A nanobody against an actinomycete YCII-related protein

The starting design is a 124-residue nanobody whose three binding loops, CDR1 to CDR3, rest against a mostly helical surface of a YCII-related domain-containing protein from Actinomycetes. All structures and binding effects here are model predictions, and experiments might show otherwise.

Target sequence: MRYLLTLHMNPTLWATLTDEQKNGVYEGHGAFIKLVTESGEMVETKALAEPAETTTVQVKDGVAHTKTGGFVESDAFLCGYYIVDVESEARAVELAAKIPDAQYTAVEVRKIVHEG

Starting design: AVQLQASGGGFVQPGGSLRLSCAASGFTFDVFSMGWFRQAPGKEREFVSYINFYDDSTYYEDSVKGRFTISRDNSKNTVYLQMNSLRAEDTATYYCAASVGYKPQIGGEGYYYWGQGTQVTVSS

Here is the predicted structure of the unmutated complex.
């Protein structure tokens, strides 16, 4: 079963972290990648651009409107993801808890219901 | 403190070889992917090569493929760039960098630690 684990970062919170805490996040992602690669559960991962490099597009009356930033306004933004192939949702939740972002913001566990 | 110290640059004739080294400290080296970038005077910094931490897979910019070889030694916290068949257009300051993440981007985004660089000059 495949799950999308979405990573969120709060820029205000991130700015308050020490260099040691930030390095711990970087090292924690490396350790997580090693874990899920060695277990054969890794499918893919990506880091995503910040809201300043994000464009939201809406069409109204046949006209495209754009704005800088995400569609949903929040203190945190989607900054990356993992796709894992696991035996159960419980395993996906267990893996999500090991991602450093879970300690500062949150990780969402989303089942992939259709593959393109 | 995090440090990436690049060394091994110098003057070499066209067709010659150099081996660059980048010694890392202040972080857990074996969970970071490592890359080499270069910048010639008046030009933007460009990607040269990277090596993934988890499987040692490598990637090369087209103009250096077959001539340059990236490698790493986790026991020495060091990444290397073996440069063979050097050409005048390889003249640049070479920077090593450390990346978080699974497949670092070739544009330099996602590289959070950078070395000071080492000069490579290829001239007759």
């Amino acid at each position: 079963m495949r799950y999308l684990l979405t990573l969120h970062m709060n820029p205000t919170l991130w700015a308050t972290l020490t260099d040691e805490q930030k390095n711990g996040v970087y090292e924690g992602h490396g350790a997580f990648i090693k874990l899920v690669t060695e277990s054969g559960e890794m499918v893919e991962t990506k880091a995503l651009a910040e809201p300043a490099e994000t464009t939201t597009v809406q069409v109204k009356d046949g006209v495209a409107h754009t704005k800088t930033g995400g569609f949903v306004e929040s203190d945190a933004f989607l900054c990356g993801y993992y796709i894992v192939d696991v035996e159960s949702e419980a395993r996906a939740v267990e893996l999500a808890a090991k991602i450093p972002d879970a300690q500062y913001t949150a990780v969402e566990v989303r089942k992939i219901v259709h593959e393109g | 403190a995090v440090q990436l110290q690049a060394s091994g640059g110098g003057f070499v004739q066209p067709g010659g070889s150099l081996r660059l080294s980048c010694a890392a400290s202040g972080f857990t080296f074996d969970v970071f992917s490592m890359g080499w970038f270069r910048q010639a005077p008046g030009k933007e910094r460009e990607f040269v090569s990277y090596i993934n931490f988890y499987d040692d897979s490598t990637y090369y910019e087209d103009s250096v493929k077959g001539r340059f070889t990236i490698s790493r030694d986790n026991s020495k916290n060091t990444v290397y760039l073996q440069m063979n068949s050097l050409r005048a257009e390889d003249t640049a300051t070479y920077y090593c960098a450390a990346s978080v993440g699974y497949k670092p981007q070739i544009g330099g985004e996602g590289y959070y630690y950078w070395g000071q660089g080492t000069q490579v000059t290829v001239s007759s």

Residues are numbered sequentially along each chain, not by an antibody scheme. In CDR1, T28 hydrogen-bonds to target E27, V31 lies against target G30, and F32 covers target Y26 and E27. In CDR2, F53 meets target G30 and I33. CDR3 gathers V100, Y112 and Y113 around target Y26, with Y113 also hydrogen-bonding to target N23. The same loop sets Y102 against target I33 and T45 and brings E109 near the like charge of target E53. Each trial mutates the parent, meaning the best binder so far.

Trial 1 combines F27G and Y112F. The mutant is predicted to bind less avidly than the parent. Binder F27 only grazes target N23 and E27, while Y112 rests on target Y26. Glycine may loosen CDR1, or the tyrosine hydroxyl may matter, but the mutant's placement is too uncertain to tell.

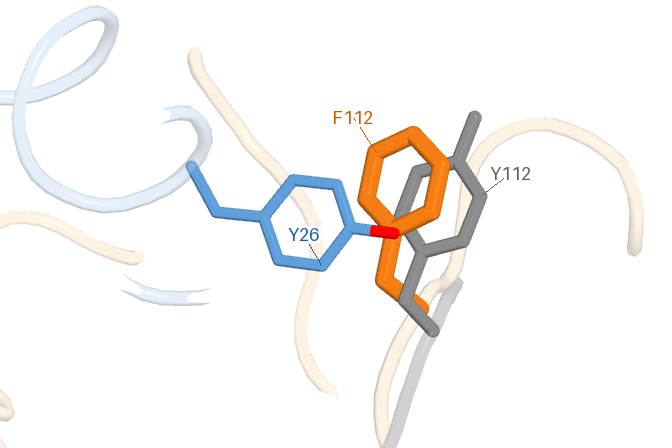
Y112F beside target Y26, with the old side chain gray, the new one orange and the target blue. The close-ups each come from a single predicted structure, whose polar contacts are dashed; the discussion ignores those that don't recur across predictions.

In trial 2, G26E and Y113G leave predicted affinity greatly diminished. Binder G26 has no lasting contact, whereas Y113 engages target N23 and Y26. No reliable pose emerges, but losing both the ring and its hydrogen-bonding hydroxyl is a plausible cause.

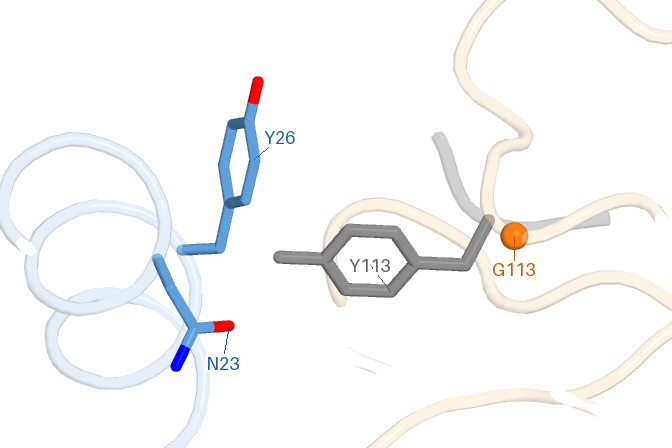
Y113G near target N23 and Y26, with the mutant overlaid on the parent's pose.

Introduced in trial 3, V100P and Y102F give a lower predicted affinity. In the parent, V100 touches target Y26, and Y102 touches target I33 and T45. Proline restricts the backbone and could reshape CDR3, though without a dependable pose neither mutation can be singled out.

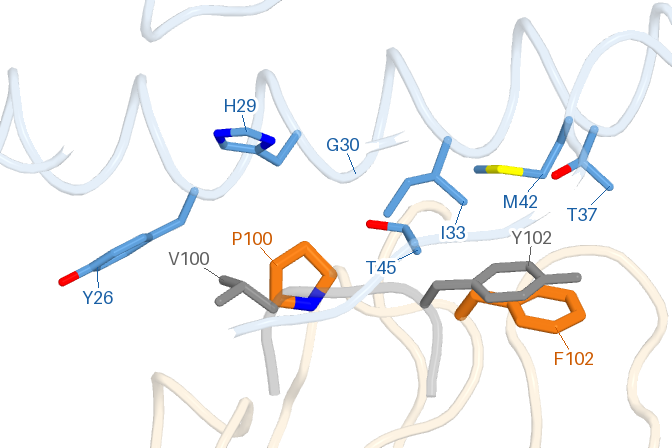
V100P and Y102F among target residues including Y26, I33 and T45.

When T28Y and G101D enter the parent in trial 4, modelled binding is weakened. A bulky ring replaces the threonine that hydrogen-bonds to target E27, and an acid replaces a CDR3 glycine with no regular partner. Either could disturb the fit, but the new contacts are uncertain.

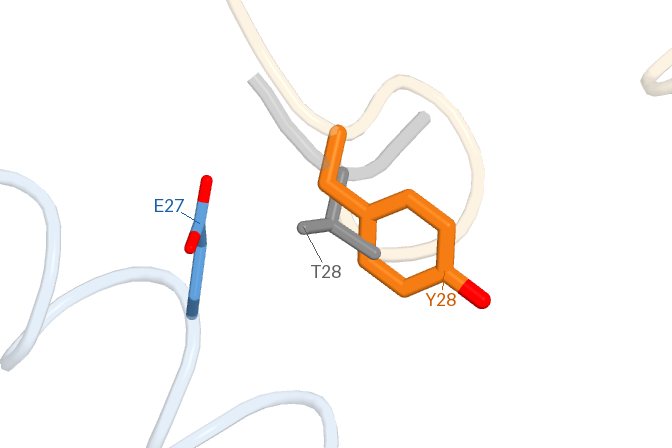
T28Y beside target E27.

With V31K and F32W in trial 5, predicted binding weakens. The parent's V31 sits over target G30, and its F32 over target Y26 and E27. The mutant cannot be placed securely; a charge near the helix or an oversized ring may be responsible.

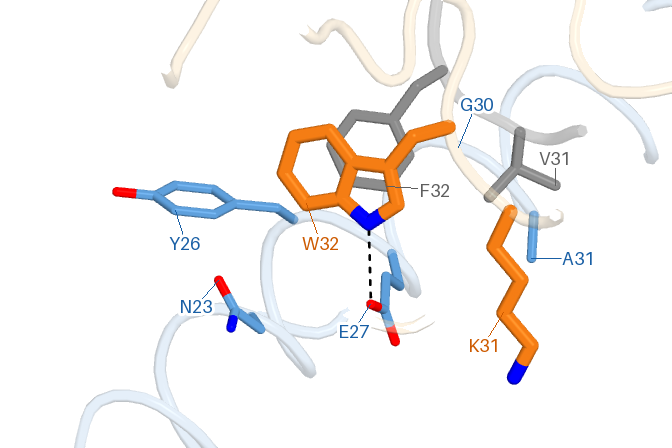
V31K and F32W with target N23, Y26, E27, G30 and A31.

The F32D and G101L mutant of trial 6 is expected to bind far less avidly than the parent. Aspartate removes the ring covering target Y26 and could repel target E27, while leucine adds bulk at a flexible point in CDR3. No trustworthy pose tests these ideas, and the starting design remains the parent.

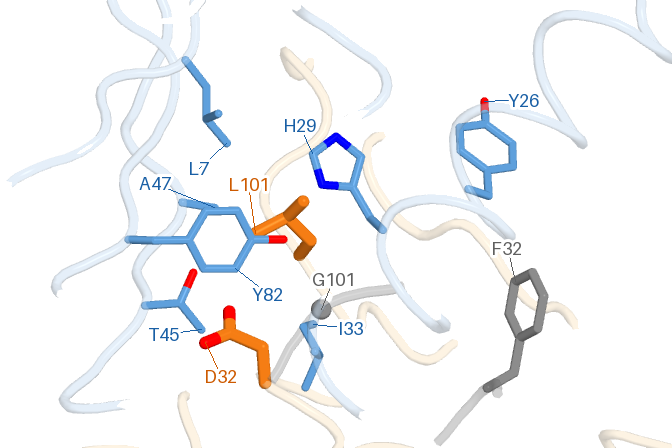
F32D and G101L with target residues including Y26, H29 and I33.

In trial 7, F53M and Y102F leave predicted affinity improved. Binder M53 keeps the contact with target G30 but lets go of I33. Binder F102 stays on target I33 and trades T45 for T37, while binder V100 moves from target Y26 to G30 and I33. A flexible methionine and a less polar ring may let the loops settle on this nonpolar stretch of helix, though their shares cannot be separated. Both mutations are carried forward.

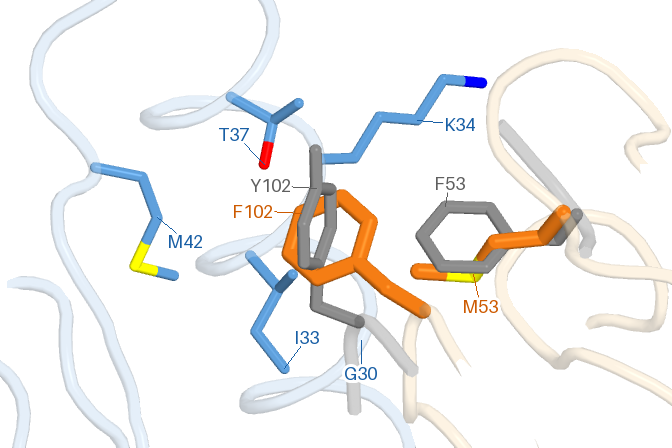
F53M and Y102F near target G30, I33 and T37, with the old binder overlaid on the new pose.

Introduced into this new parent in trial 8, M53F and Y112H give a severely compromised predicted affinity. Phenylalanine returns where methionine touches target G30, and a smaller, more polar ring replaces the tyrosine on target Y26. The pose is unresolved, but poorer cover of Y26 is a reasonable suspect.

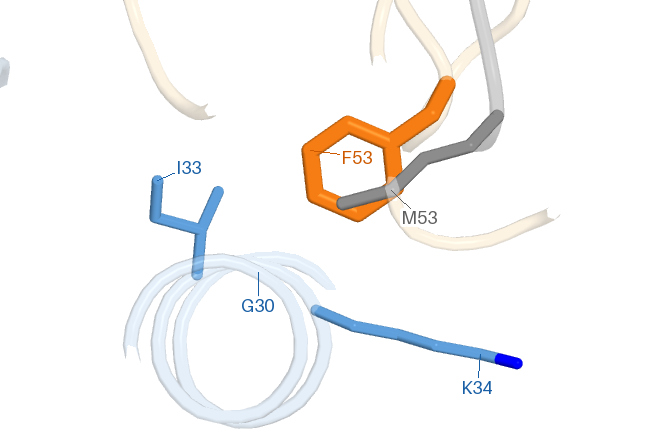
M53F with target G30, I33 and K34.

When M53F is paired with Y112L in trial 9, computed binding is again greatly weakened. Leucine is hydrophobic but lacks the flat face that binder Y112 offers target Y26. This hints at a need for tyrosine's shape, although the pose is unreliable and both trials share M53F.

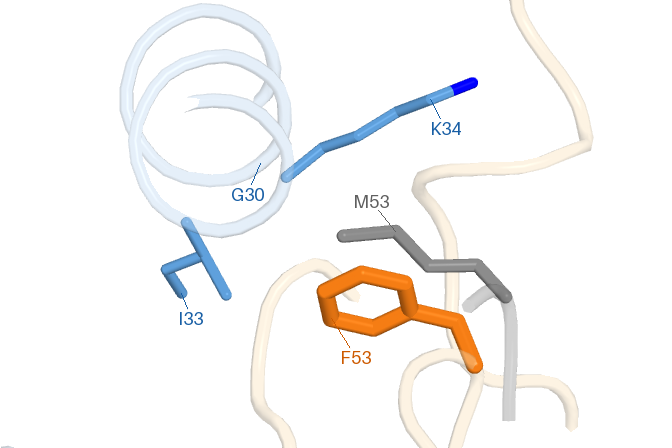
M53F alongside target G30, I33 and K34.

With F102W and Y113N in trial 10, predicted binding weakens sharply. Tryptophan enlarges the ring that meets target I33 and T37, and asparagine is probably too short to replace tyrosine against target N23 and Y26. The mutant finds no convincing position on the target.

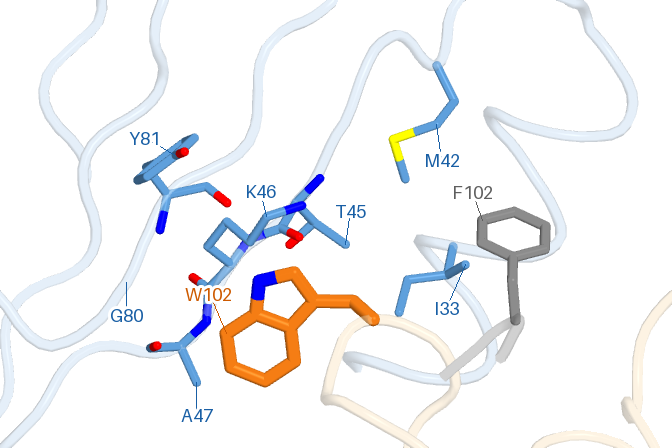
F102W near target I33, M42 and T45, with the mutant overlaid on the parent's pose.

The F32L and Y113T mutant of trial 11 is expected to bind much less avidly than the parent. Both mutations remove aromatic rings from around target Y26, and the hydroxyl that reaches target N23 goes too. Smaller side chains probably leave this patch poorly covered, though their placement is unclear.

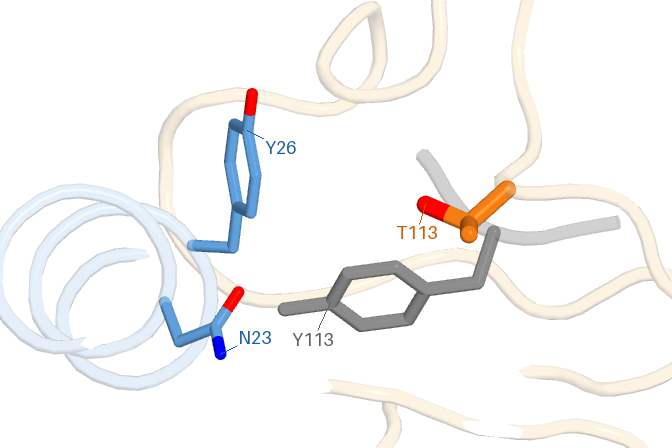
Y113T beside target N23 and Y26, with the mutant superimposed on the parent's pose.

In trial 12, F102V and Y112N leave predicted affinity diminished. The parent's rings at these positions lie on target I33 and T37 and on target Y26, respectively. Both replacements offer less nonpolar surface, a possible explanation that the uncertain pose cannot confirm.

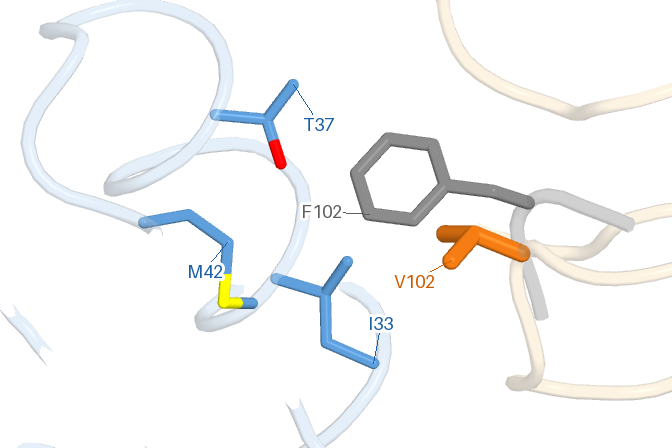
F102V with target I33, T37 and M42.

Introduced in trial 13, M53F and F102W give a compromised predicted affinity. Binder residue 53 shifts from target G30 to I33 and K34, while binder residue 102 keeps target I33 and exchanges T37 for M42. Binder V100 loses target G30 and I33, suggesting that the larger rings together crowd it off the helix.

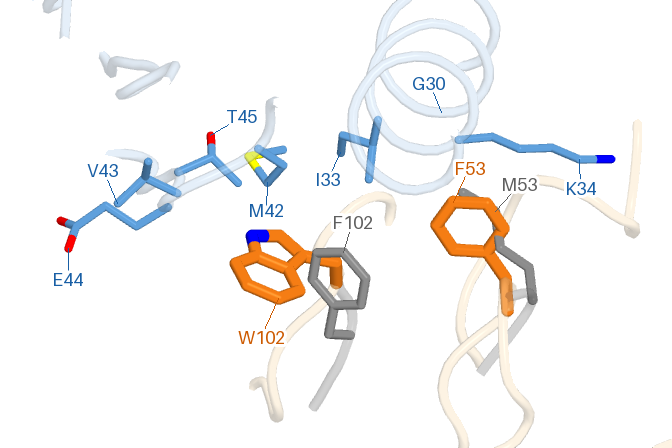
M53F and F102W among target residues including G30, I33, K34 and M42.

When T28V and Y113V are introduced in trial 14, modelled binding is greatly weakened. In the parent, these positions hydrogen-bond to target E27 and N23. Valine's side chain cannot form such bonds and has no ring for target Y26, which may explain why no clear pose appears.

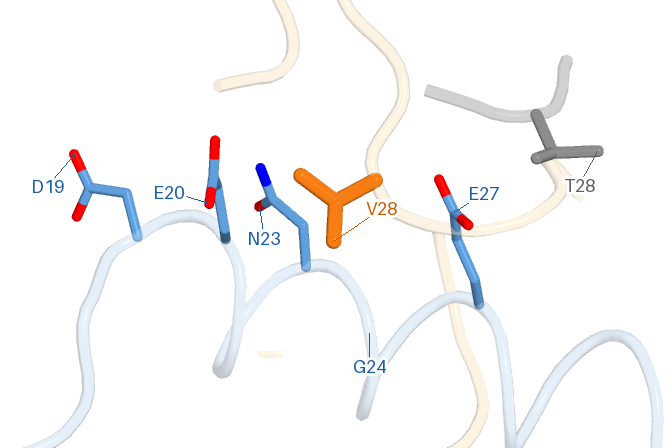
T28V near target N23, G24 and E27, with the mutant overlaid on the parent's pose.

With F102Y and G107R in trial 15, predicted binding holds about steady. The restored tyrosine keeps target I33, leaves T37, reaches M42, E44 and T45, and hydrogen-bonds to the backbone of target V43. Binder position 107 has no persistent contact before or after. The added contacts bring no evident gain, perhaps because burying a hydroxyl costs as much as its bond returns. The parent is kept.

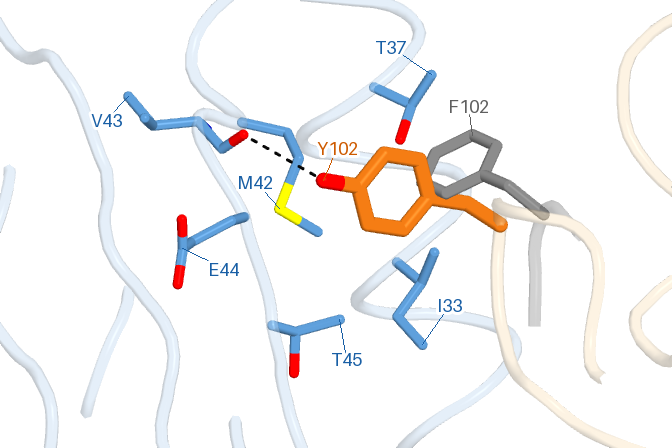
F102Y with target I33, T37 and M42 through T45.

The V31Y and Y54L mutant of trial 16 is expected to bind more avidly than the parent. Where binder V31 touches target G30 and A31, tyrosine extends to target E27 and K34 as well. Glycine leaves an open patch on a helix, which may suit a flat ring. Binder Y54 only brushes target T37, whereas leucine nestles against I33, K34 and T37. Elsewhere, binder M53 gains target K34 and binder F102 gains target T45, while binder V100 loses target G30 and I33. Broader cover of the helix plausibly explains the gain, and both mutations pass into the parent.

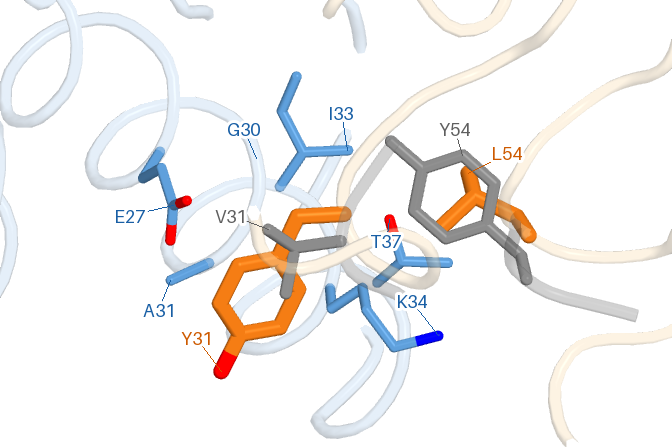
V31Y and Y54L with target E27, G30, A31, I33, K34 and T37.

In trial 17, T28D and D56G leave predicted affinity greatly diminished. Binder D28 retains the backbone hydrogen bond to target E27 but loses threonine's additional bond and sets one acid beside another. Binder position 56 makes no stable contact in either form. Binder F102 picks up target I33, and binder M53 loses target K34. Repulsion at E27 is the likeliest cause, though glycine could also loosen CDR2. Neither mutation is kept.

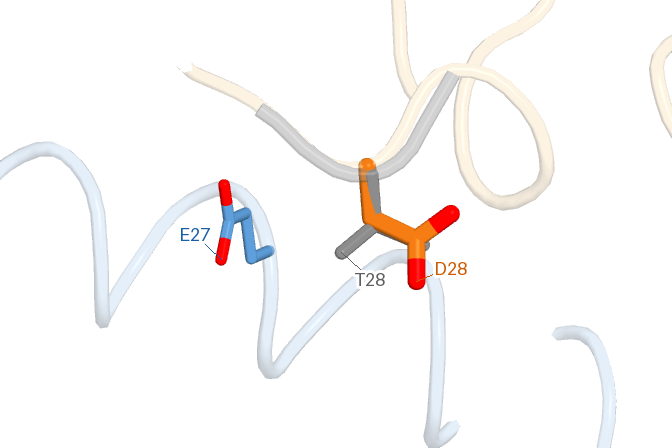
T28D beside target E27.

Introduced in trial 18, T28R and M53F give an improved predicted affinity. Binder R28 keeps the backbone hydrogen bond to target E27 and lies against that residue in place of threonine's additional bond. Binder F53 holds target G30 and I33, while both it and binder Y31 lose target K34. Charge attraction to E27 would fit the contrast with aspartate, but arginine is not tested alone. Both mutations are retained.

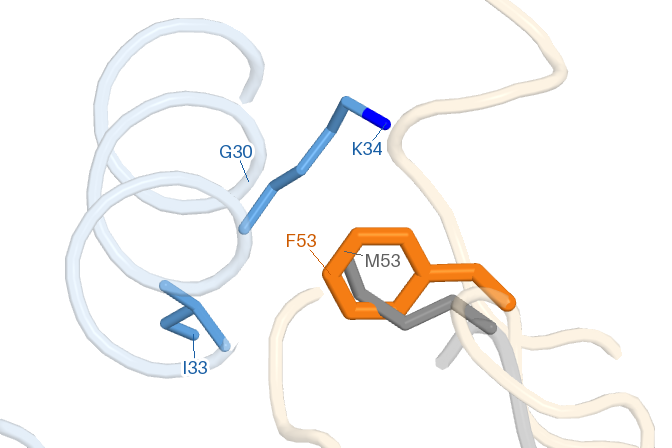
M53F against target G30, I33 and K34.

This mutant is the best design overall. It differs from the start by T28R, V31Y, Y54L and Y102F, with position 53 back at phenylalanine. It is predicted to bind far better than the starting design, with moderate confidence in the modelled interface.

Final design: AVQLQASGGGFVQPGGSLRLSCAASGFRFDYFSMGWFRQAPGKEREFVSYINFLDDSTYYEDSVKGRFTISRDNSKNTVYLQMNSLRAEDTATYYCAASVGFKPQIGGEGYYYWGQGTQVTVSS

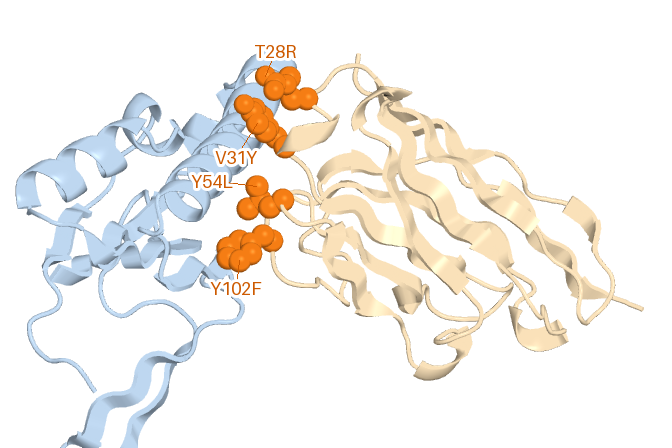
The final complex, with the target pale blue, the binder pale orange and the side chains of T28R, V31Y, Y54L and Y102F as orange spheres.

The predictions favor a binder that covers the target's helical surface from N23 to T37 with aromatic and nonpolar side chains. Binder F32, Y112 and Y113 surround target Y26, helped by V100, and Y113 adds a hydrogen bond to target N23. Beside target E27, the preferred binder has arginine at 28, with tyrosine at 31 spreading over target G30 and A31. Farther along, it has phenylalanine or methionine at 53, depending on the accompanying mutations, and leucine at 54 against target K34 and T37. Phenylalanine at 102 meets target I33, M42 and T45, and tyrosine appears to serve about as well there.

Because the mutations come in pairs, these single-position preferences remain inferences. The predictions argue against an acid at binder 28 or 32, near target E27, and give no support to tryptophan at 32 or 102. Most consistently, they disfavor replacing the binder's rings around target Y26, above all Y113.